# Editing a minibinder against the methionine sulfoxide reductase MsrB

The starting design is a 63-residue minibinder with three helices, set against the loops and strands of peptide methionine sulfoxide reductase MsrB. Every structure and binding effect described here is computed, and none is measured.

Target sequence: MSNKVIKSDEEWRQELTPEQYEVTRRGGTERAFTGPYVNEKGEGSYKCVGCGTELFSSGTKFDSGTGWPSFTEPANLEHVELRPDDTYGMRRTEVVCKTCNAHLGHVFDDGPRDQGGTRYCINGCALDFEPSSQG

Starting binder: NKYKEMEKIAKRFLKILREYLKKKKNLSPKKRKILEGMIEFFEEPRGPPDYKQAAKRIEKLMQ

In silico complex, binder last:
């Protein structure tokens, strides 16, 4: 059976900042270079801000130069869901937290070729970075 | 820098899309809506798409 986190819209509004809510529950996008973790280089785990599920690892993070955190693959494919996104007349692939249905960002095929060619373009405010205990 | 390159590309797509819509008299309502959506996409700062894929889709829609 799936481990889903289901909360009312009011519960999400109380638990998330306005920016986190707008991105994860309403499908918004943070402005380039304004969100957290664009320049984060530390070792650790990037967890869903809504439910704490591990989504990405520092080991697959790369500098895309775009102003958003970027990853070559998720930490566990079973923790994300990919959905077609036809908004704005575009054809994109949405990345969603499988546990709490948070919008995270989009995935593209223009990533580093020597690392599989995939770019997960993720809103930093949708993530909660847990550094490895190193100090 | 890479962000300035992204803005340049978006402006190029906007010019192409806007000029096409201005000139095309018998465009189906469905195609017009798609192309207008793309204009909205490129007018706002957003995570950059795969620009090669976007170019191919625009080309097909203009055929």
């Amino acid at each position: 059976m799936s481990n889903k986190v289901i909360k009312s819209d009011e519960e999400w509004r109380q638990e998330l900042t306005p920016e986190q809510y707008e991105v994860t529950r309403r499908g918004g996008t943070e402005r380039a270079f304004t969100g957290p973790y664009v320049n984060e280089k530390g070792e650790g785990s990037y967890k869903c801000v809504g439910c704490g599920t591990e989504l990405f690892s520092s080991g697959t993070k790369f500098d895309s130069g775009t102003g958003w955190p970027s990853f070559t693959e998720p930490a566990n494919l079973e923790h994300v869901e990919l959905r077609p996104d036809d908004t704005y007349g575009m054809r994109r692939t949405e990345v969603v937290c499988k546990t709490c249905n948070a919008h995270l960002g989009h995935v593209f095929d223009d990533g580093p070729r020597d690392q599989g060619g995939t770019r997960y373009c993720i809103n930093g405010c949708a993530l909660d970075f847990e550094p490895s205990s190193q100090g | 820098n890479k962000y300035k390159e992204m803005e340049k590309i978006a402006k190029r797509f906007l010019k192409i899309l806007r000029e096409y819509l201005k000139k095309k008299k018998n465009l189906s309502p469905k195609k017009r809506k798609i192309l207008e959506g793309m204009i909205e996409f490129f007018e706002e700062p957003r995570g950059p798409p795969d620009y090669k894929q976007a170019a191919k889709r625009i080309e097909k829609l203009m055929q």

The binder's second helix lies along a target loop, bringing Ile34, Met38, Glu40, Phe41 and Phe42 against MsrB's Tyr88, Gly89 and Met90. In the binder loop that follows, Pro48 meets target Thr66 and Trp68, while Asp50 sits by target Phe108 and Asp110. The first helix contributes Lys2, Tyr3 and Met6, and the third contributes Arg57.

Each variant is built from, and compared with, the best design so far, called the reference.

## I34H

This replacement in the second helix is predicted to weaken binding. Ile34 rests against target Gly89, and histidine keeps that contact while adding a hydrogen bond to the glycine backbone. Other contacts appear elsewhere, but binder Phe42 and Pro49 leave target Met90, and Pro48 loses its backbone hydrogen bond to target Arg119. Those losses may outweigh the gains, and the starting design remains the reference.

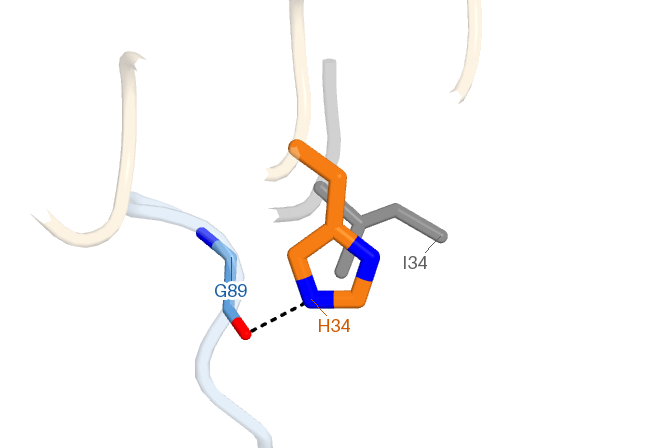
I34H beside target Gly89, with the old side chain in gray, the new one in orange and the target in blue. Each close-up shows one of several predicted models, with close polar atoms joined by dashes; the description keeps to bonds found in a majority of the models.

## D50N

The D50N variant is expected to be a stronger binder. In the binder loop, Asp50 holds a negative charge close to target Asp110. Asparagine is similar in size but neutral, stays in contact with Asp110 and forms a hydrogen bond to target Asp109. An amide plausibly suits this acidic patch better than another carboxylate does. D50N is carried forward.

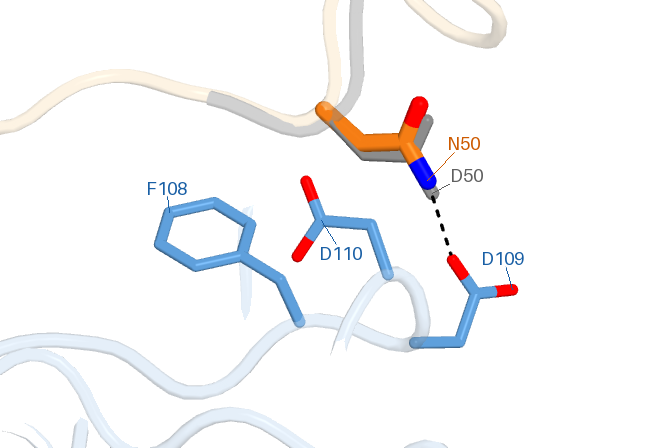
D50N with target Phe108, Asp109 and Asp110.

## E5N/I9L/P45E/N50S

Together, these replacements are predicted to impair binding severely. First-helix positions 5 and 9 have no stable target contact before or after, and loop position 45 gives up only a glancing touch on target Arg31. Ser50 meets target Phe108 but lacks asparagine's bond to Asp109. Binder Pro48 also loses its bond to target Arg119, and Phe42 leaves target Met90. A less secure loop is a possible cause, though no replacement is isolated.

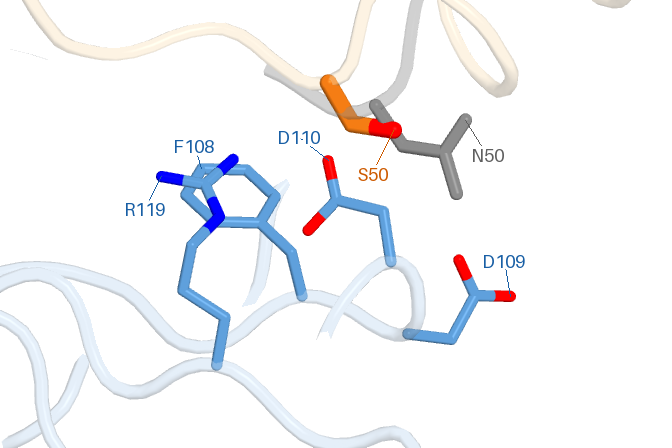
N50S among target Phe108, Asp109, Asp110 and Arg119.

## K2R/P49F

This pair is predicted to improve binding. In the first helix, Arg2 lies against target Gly65 just as lysine does. In the loop, position 49 trades proline's contact with target Met90 for a backbone hydrogen bond to Arg119. Neighboring Pro48 gains contact with target Phe108 and a backbone bond to Arg92, while binder Met6 and Arg46 let go of target Thr66 and Tyr88, respectively.

Removing a proline frees the backbone and may help the loop settle, but the credit belongs to the pair. Both replacements join the reference.

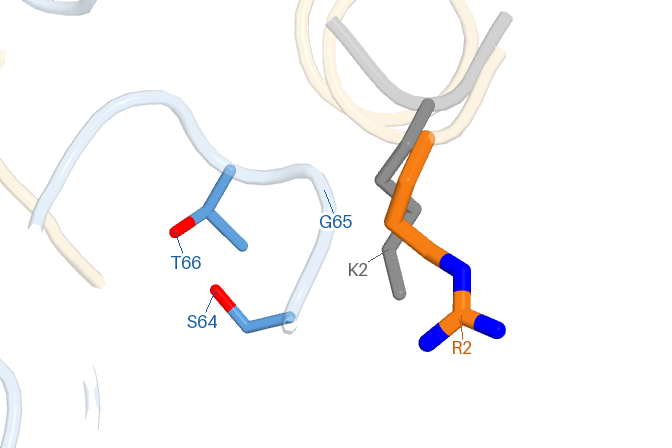
K2R next to target Ser64, Gly65 and Thr66.

## G37I/F42M/G47Q/F49L

A much weaker binder is expected from this combination. In the reference, Gly37 in the second helix skims target Tyr88, and loop residue Gly47 skims target Thr29, Trp68 and Arg92. Binder Phe42 contacts target Met90, and the Phe49 backbone bonds to target Arg119. Side chains in place of the glycines could crowd the interface, but the variant cannot be placed reliably enough to tell.

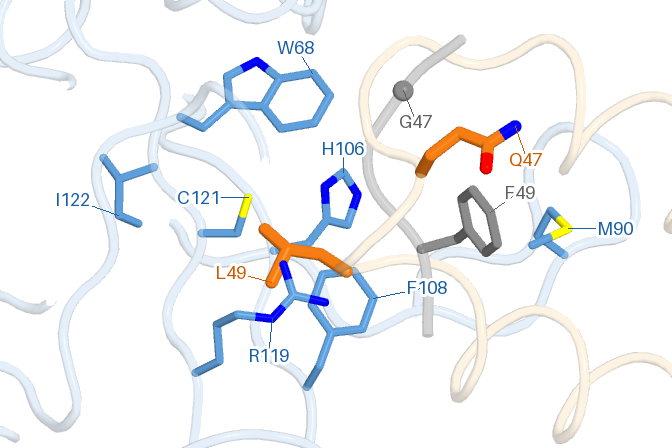
F49L and G47Q laid onto the reference pose, near target Trp68, Met90, Phe108 and Arg119.

## I34T/G37I/F41I/F49E

These replacements are predicted to weaken binding greatly. The binder shifts to a different pose, in which Thr34, Ile37 and Glu49 make no lasting target contact. Where Phe41 fits against target Tyr88, Met90 and Arg92, Ile41 only grazes the first two. The second helix and the loop both seem to lose their grip, with no single replacement clearly responsible.

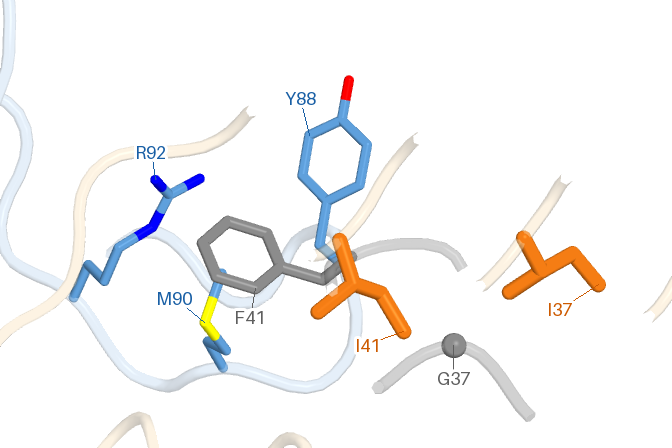
F41I and G37I with target Tyr88, Met90 and Arg92.

## G37S/N50P

This variant is expected to be a far weaker binder. Ser37 makes fuller contact with target Tyr88 than glycine does, but binder Met38 loses its backbone bond to Tyr88 and its contact with target Met90, and Ile34 leaves target Gly89. Pro50 keeps target Phe108 but cannot donate a hydrogen bond to Asp109. New contacts elsewhere, including a salt bridge from binder Glu44 to target Arg31, apparently do not compensate.

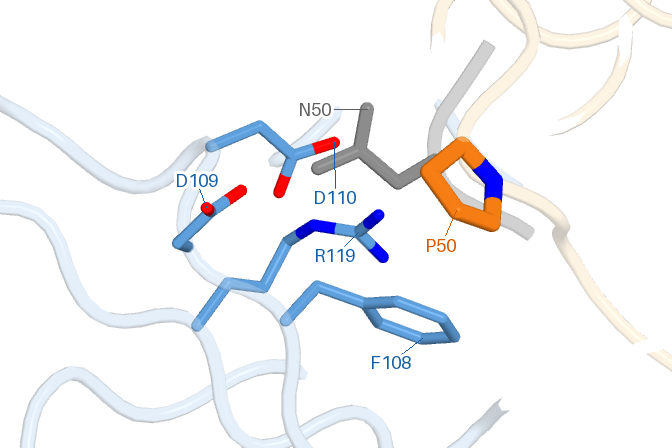
N50P beside target Phe108, Asp109, Asp110 and Arg119.

## M38Q/R57L

Making these two replacements is predicted to impair binding. Gln38 retains the backbone bond to target Tyr88 and adds a hydrogen bond to Gly89, but lacks methionine's contact with target Met90. In the third helix, Leu57 touches target Met90 and Arg91 and removes a positive charge beside the latter, at the cost of arginine's bond to the Gly89 backbone. What is lost may matter more than the repulsion relieved.

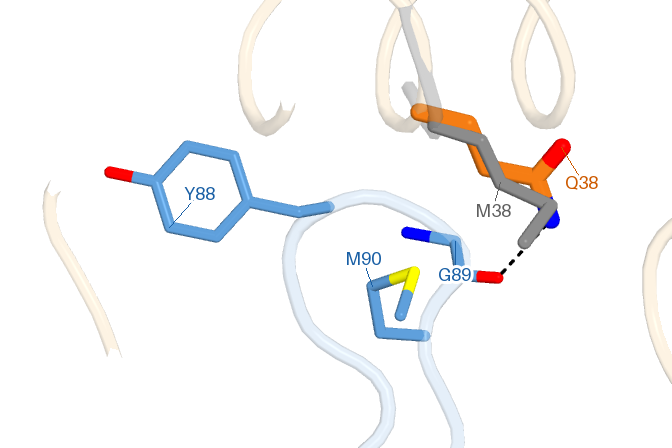
M38Q against target Tyr88, Gly89 and Met90.

## F49W

Predicted binding is essentially unchanged by F49W. Both residues hydrogen-bond to target Arg119 through the backbone, which may explain why a larger ring adds nothing evident. The reference keeps Phe49.

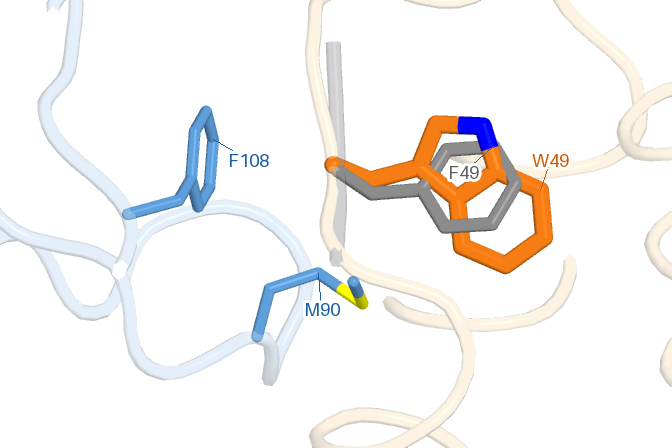
F49W with target Met90 and Phe108.

## M38L/E40Y/P48I/F49W

This set is predicted to weaken binding sharply. No dependable complex emerges, so only the old contacts are known: binder Met38 and Glu40 engage the target's Tyr88 loop, and Pro48 nestles against target Trp68, Phe108 and Cys121. Since F49W alone is tolerated, suspicion falls on the other replacements or on the combination.

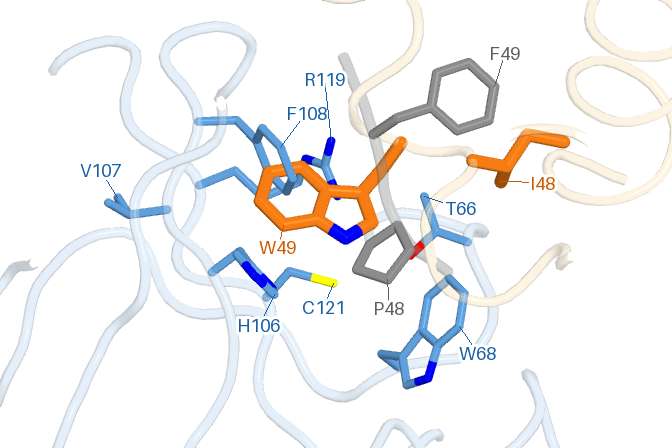
P48I and F49W overlaid on the reference pose, with target Trp68, Phe108, Arg119 and Cys121.

## F42K/N50S

The pair is expected to make a much weaker binder. Its position on the target is uncertain, leaving the cause open. Lysine puts a charge where Phe42 makes a nonpolar contact with target Met90, and serine may be too short to reproduce Asn50's bond to target Asp109. N50S also appears in an earlier unfavorable variant, but there too it has company.

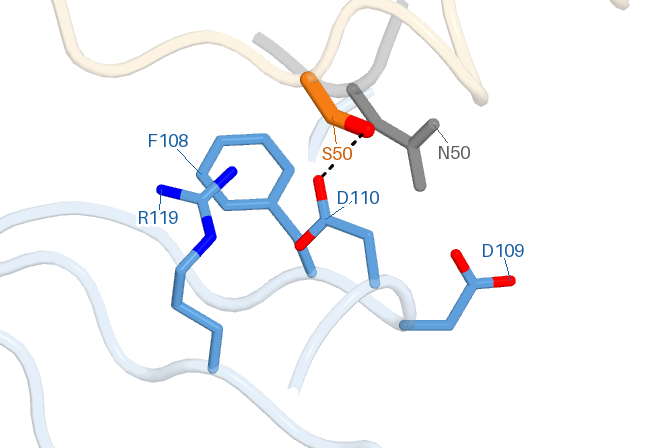
N50S near target Phe108, Asp109, Asp110 and Arg119.

## F41M

On its own, F41M is predicted to impair binding. Methionine still reaches target Tyr88 and Met90 from the second helix, but misses Arg92. A flat aromatic ring can lie against an arginine and may span this patch better than a flexible chain. Binder Arg46 regains contact with target Tyr88, apparently without making up the difference, so Phe41 stays.

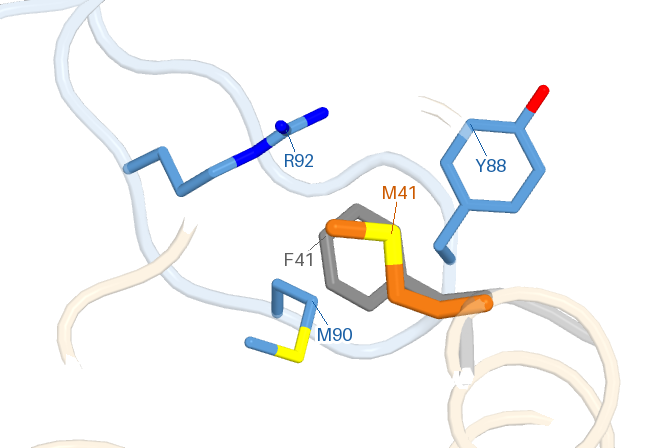
F41M facing target Tyr88, Met90 and Arg92.

## E7R/L14V/P45E/R46K

These replacements are predicted to strengthen binding. In the loop, Arg46 only brushes target Trp68, whereas Lys46 settles against Tyr88. Position 45 gives up proline's contact with target Arg31, and the glutamate lightly touches target Ala32 and Trp68. Positions 7 and 14 in the first helix have no persistent target contact either way. The lysine contact may help, but the contacts alone do not settle the cause. All four replacements enter the reference.

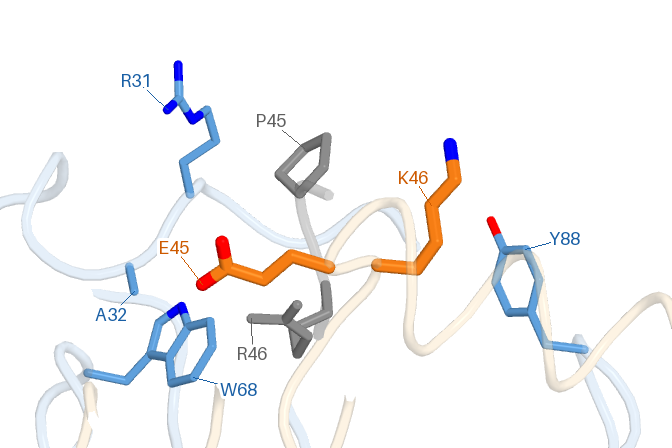
R46K and P45E with target Arg31, Ala32, Trp68 and Tyr88.

## R18K/K22R/N50D/Q53E

This variant is expected to bind about as well as the reference. First-helix positions 18 and 22 stay out of steady contact. Asp50 loses the bond to target Asp109 and returns a negative charge beside Asp110. In the third helix, Glu53 loses glutamine's bond to the target Arg91 backbone and sits near Asp109.

These unfavorable-looking contacts do not explain the level outcome, which suggests that asparagine's advantage at position 50 depends on context. The reference is retained.

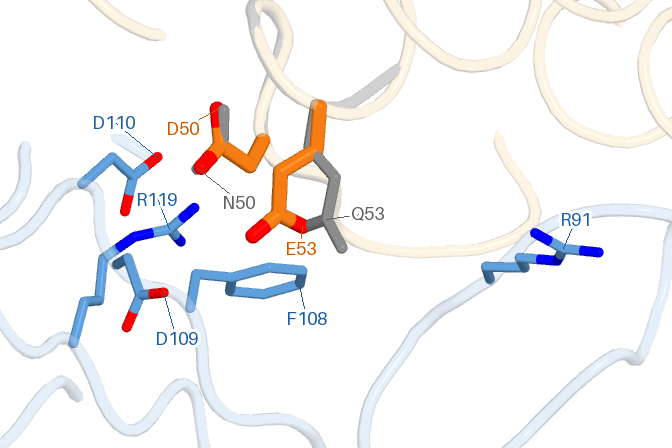
N50D and Q53E near target Arg91, Phe108, Asp109 and Asp110.

## Y3F/F41P/F42H/G47Y

This combination is predicted to impair binding heavily. It yields no trustworthy bound arrangement. In the reference, Tyr3 lies against target Ala32 and Phe33 and shares a backbone bond with Gly65, while binder Phe41 and Phe42 both cover target Met90. Proline could distort the second helix, histidine makes position 42 more polar, and tyrosine may not fit in place of Gly47. Their effects cannot be separated.

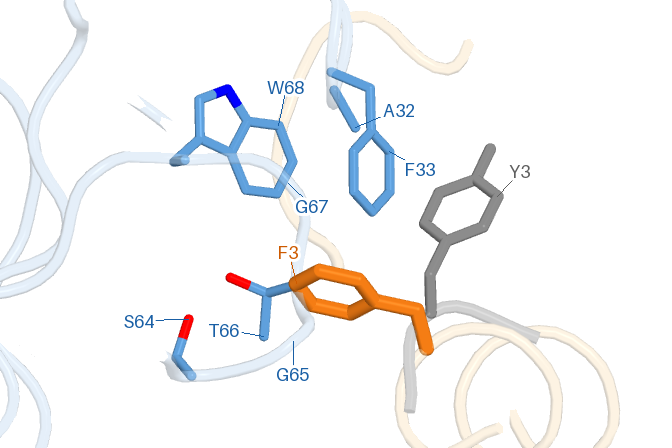
Y3F laid onto the reference pose, beside target Ala32, Phe33 and Gly65.

## R2S/F41M/P48I/N50L

A far weaker binder is expected here. The new contacts are unknown because the model finds no convincing placement. F41M is already unfavorable alone. Beyond that, Ile48 removes the rigid ring beside target Trp68, Leu50 has no polar side chain for target Asp109, and Ser2 shortens the residue next to target Gly65.

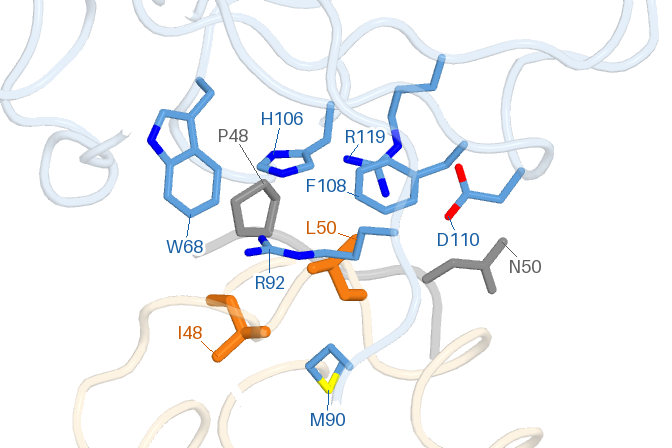
N50L and P48I overlaid on the reference pose, with target Trp68, Arg92, Phe108 and Asp110.

## R2Q

R2Q leaves predicted binding about the same. Glutamine rests against target Gly65 as arginine does, suggesting that this contact needs no positive charge. The reference keeps Arg2.

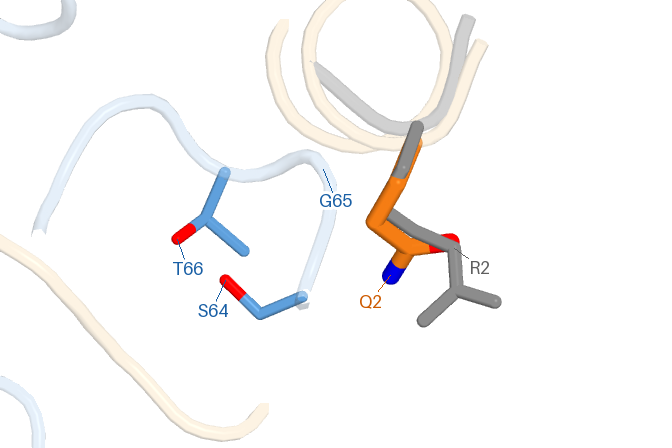
R2Q alongside target Ser64, Gly65 and Thr66.

## The resulting design: K2R/E7R/L14V/P45E/R46K/P49F/D50N

The best design overall combines D50N, K2R/P49F and E7R/L14V/P45E/R46K. It is expected to be a much stronger binder than the starting design, and its interface is modelled with confidence.

Final binder: NRYKEMRKIAKRFVKILREYLKKKKNLSPKKRKILEGMIEFFEEEKGPFNYKQAAKRIEKLMQ

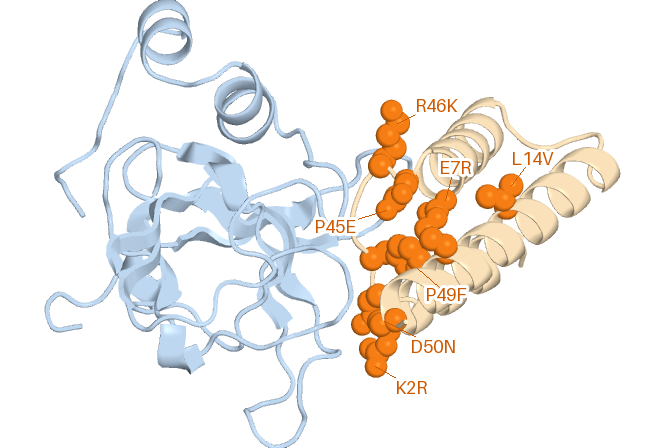
The whole final complex, with MsrB in pale blue, the binder in pale orange and side chains that differ from the start as orange spheres.

## What MsrB wants from a binder

The predictions favor a nonpolar helix face against target Tyr88, Gly89 and Met90, supplied by binder Ile34, Met38, Phe41 and Phe42. Single replacements support isoleucine over histidine at 34 and an aromatic ring over methionine at 41. The evidence for Met38 and Phe42 comes only from combinations.

In the binder loop, the favored arrangement has Pro48 against target Trp68, Phe108 and Cys121, and a backbone bond from position 49 to target Arg119, with either phenylalanine or tryptophan serving. Neutral asparagine is the best-supported choice at 50, facing target Asp109 and Asp110, although aspartate is tolerated in one combination. Binder Tyr3, Lys46, Gln53 and Arg57 add surrounding contacts, and position 2 accepts arginine or glutamine.

The predictions argue against changing several of the central contacts at once. They also suggest keeping binder Gly37 and Gly47 and avoiding serine, proline or leucine at 50, though these changes appear only alongside others. A new hydrogen bond or salt bridge seems a poor trade when it comes with lost packing around target Met90.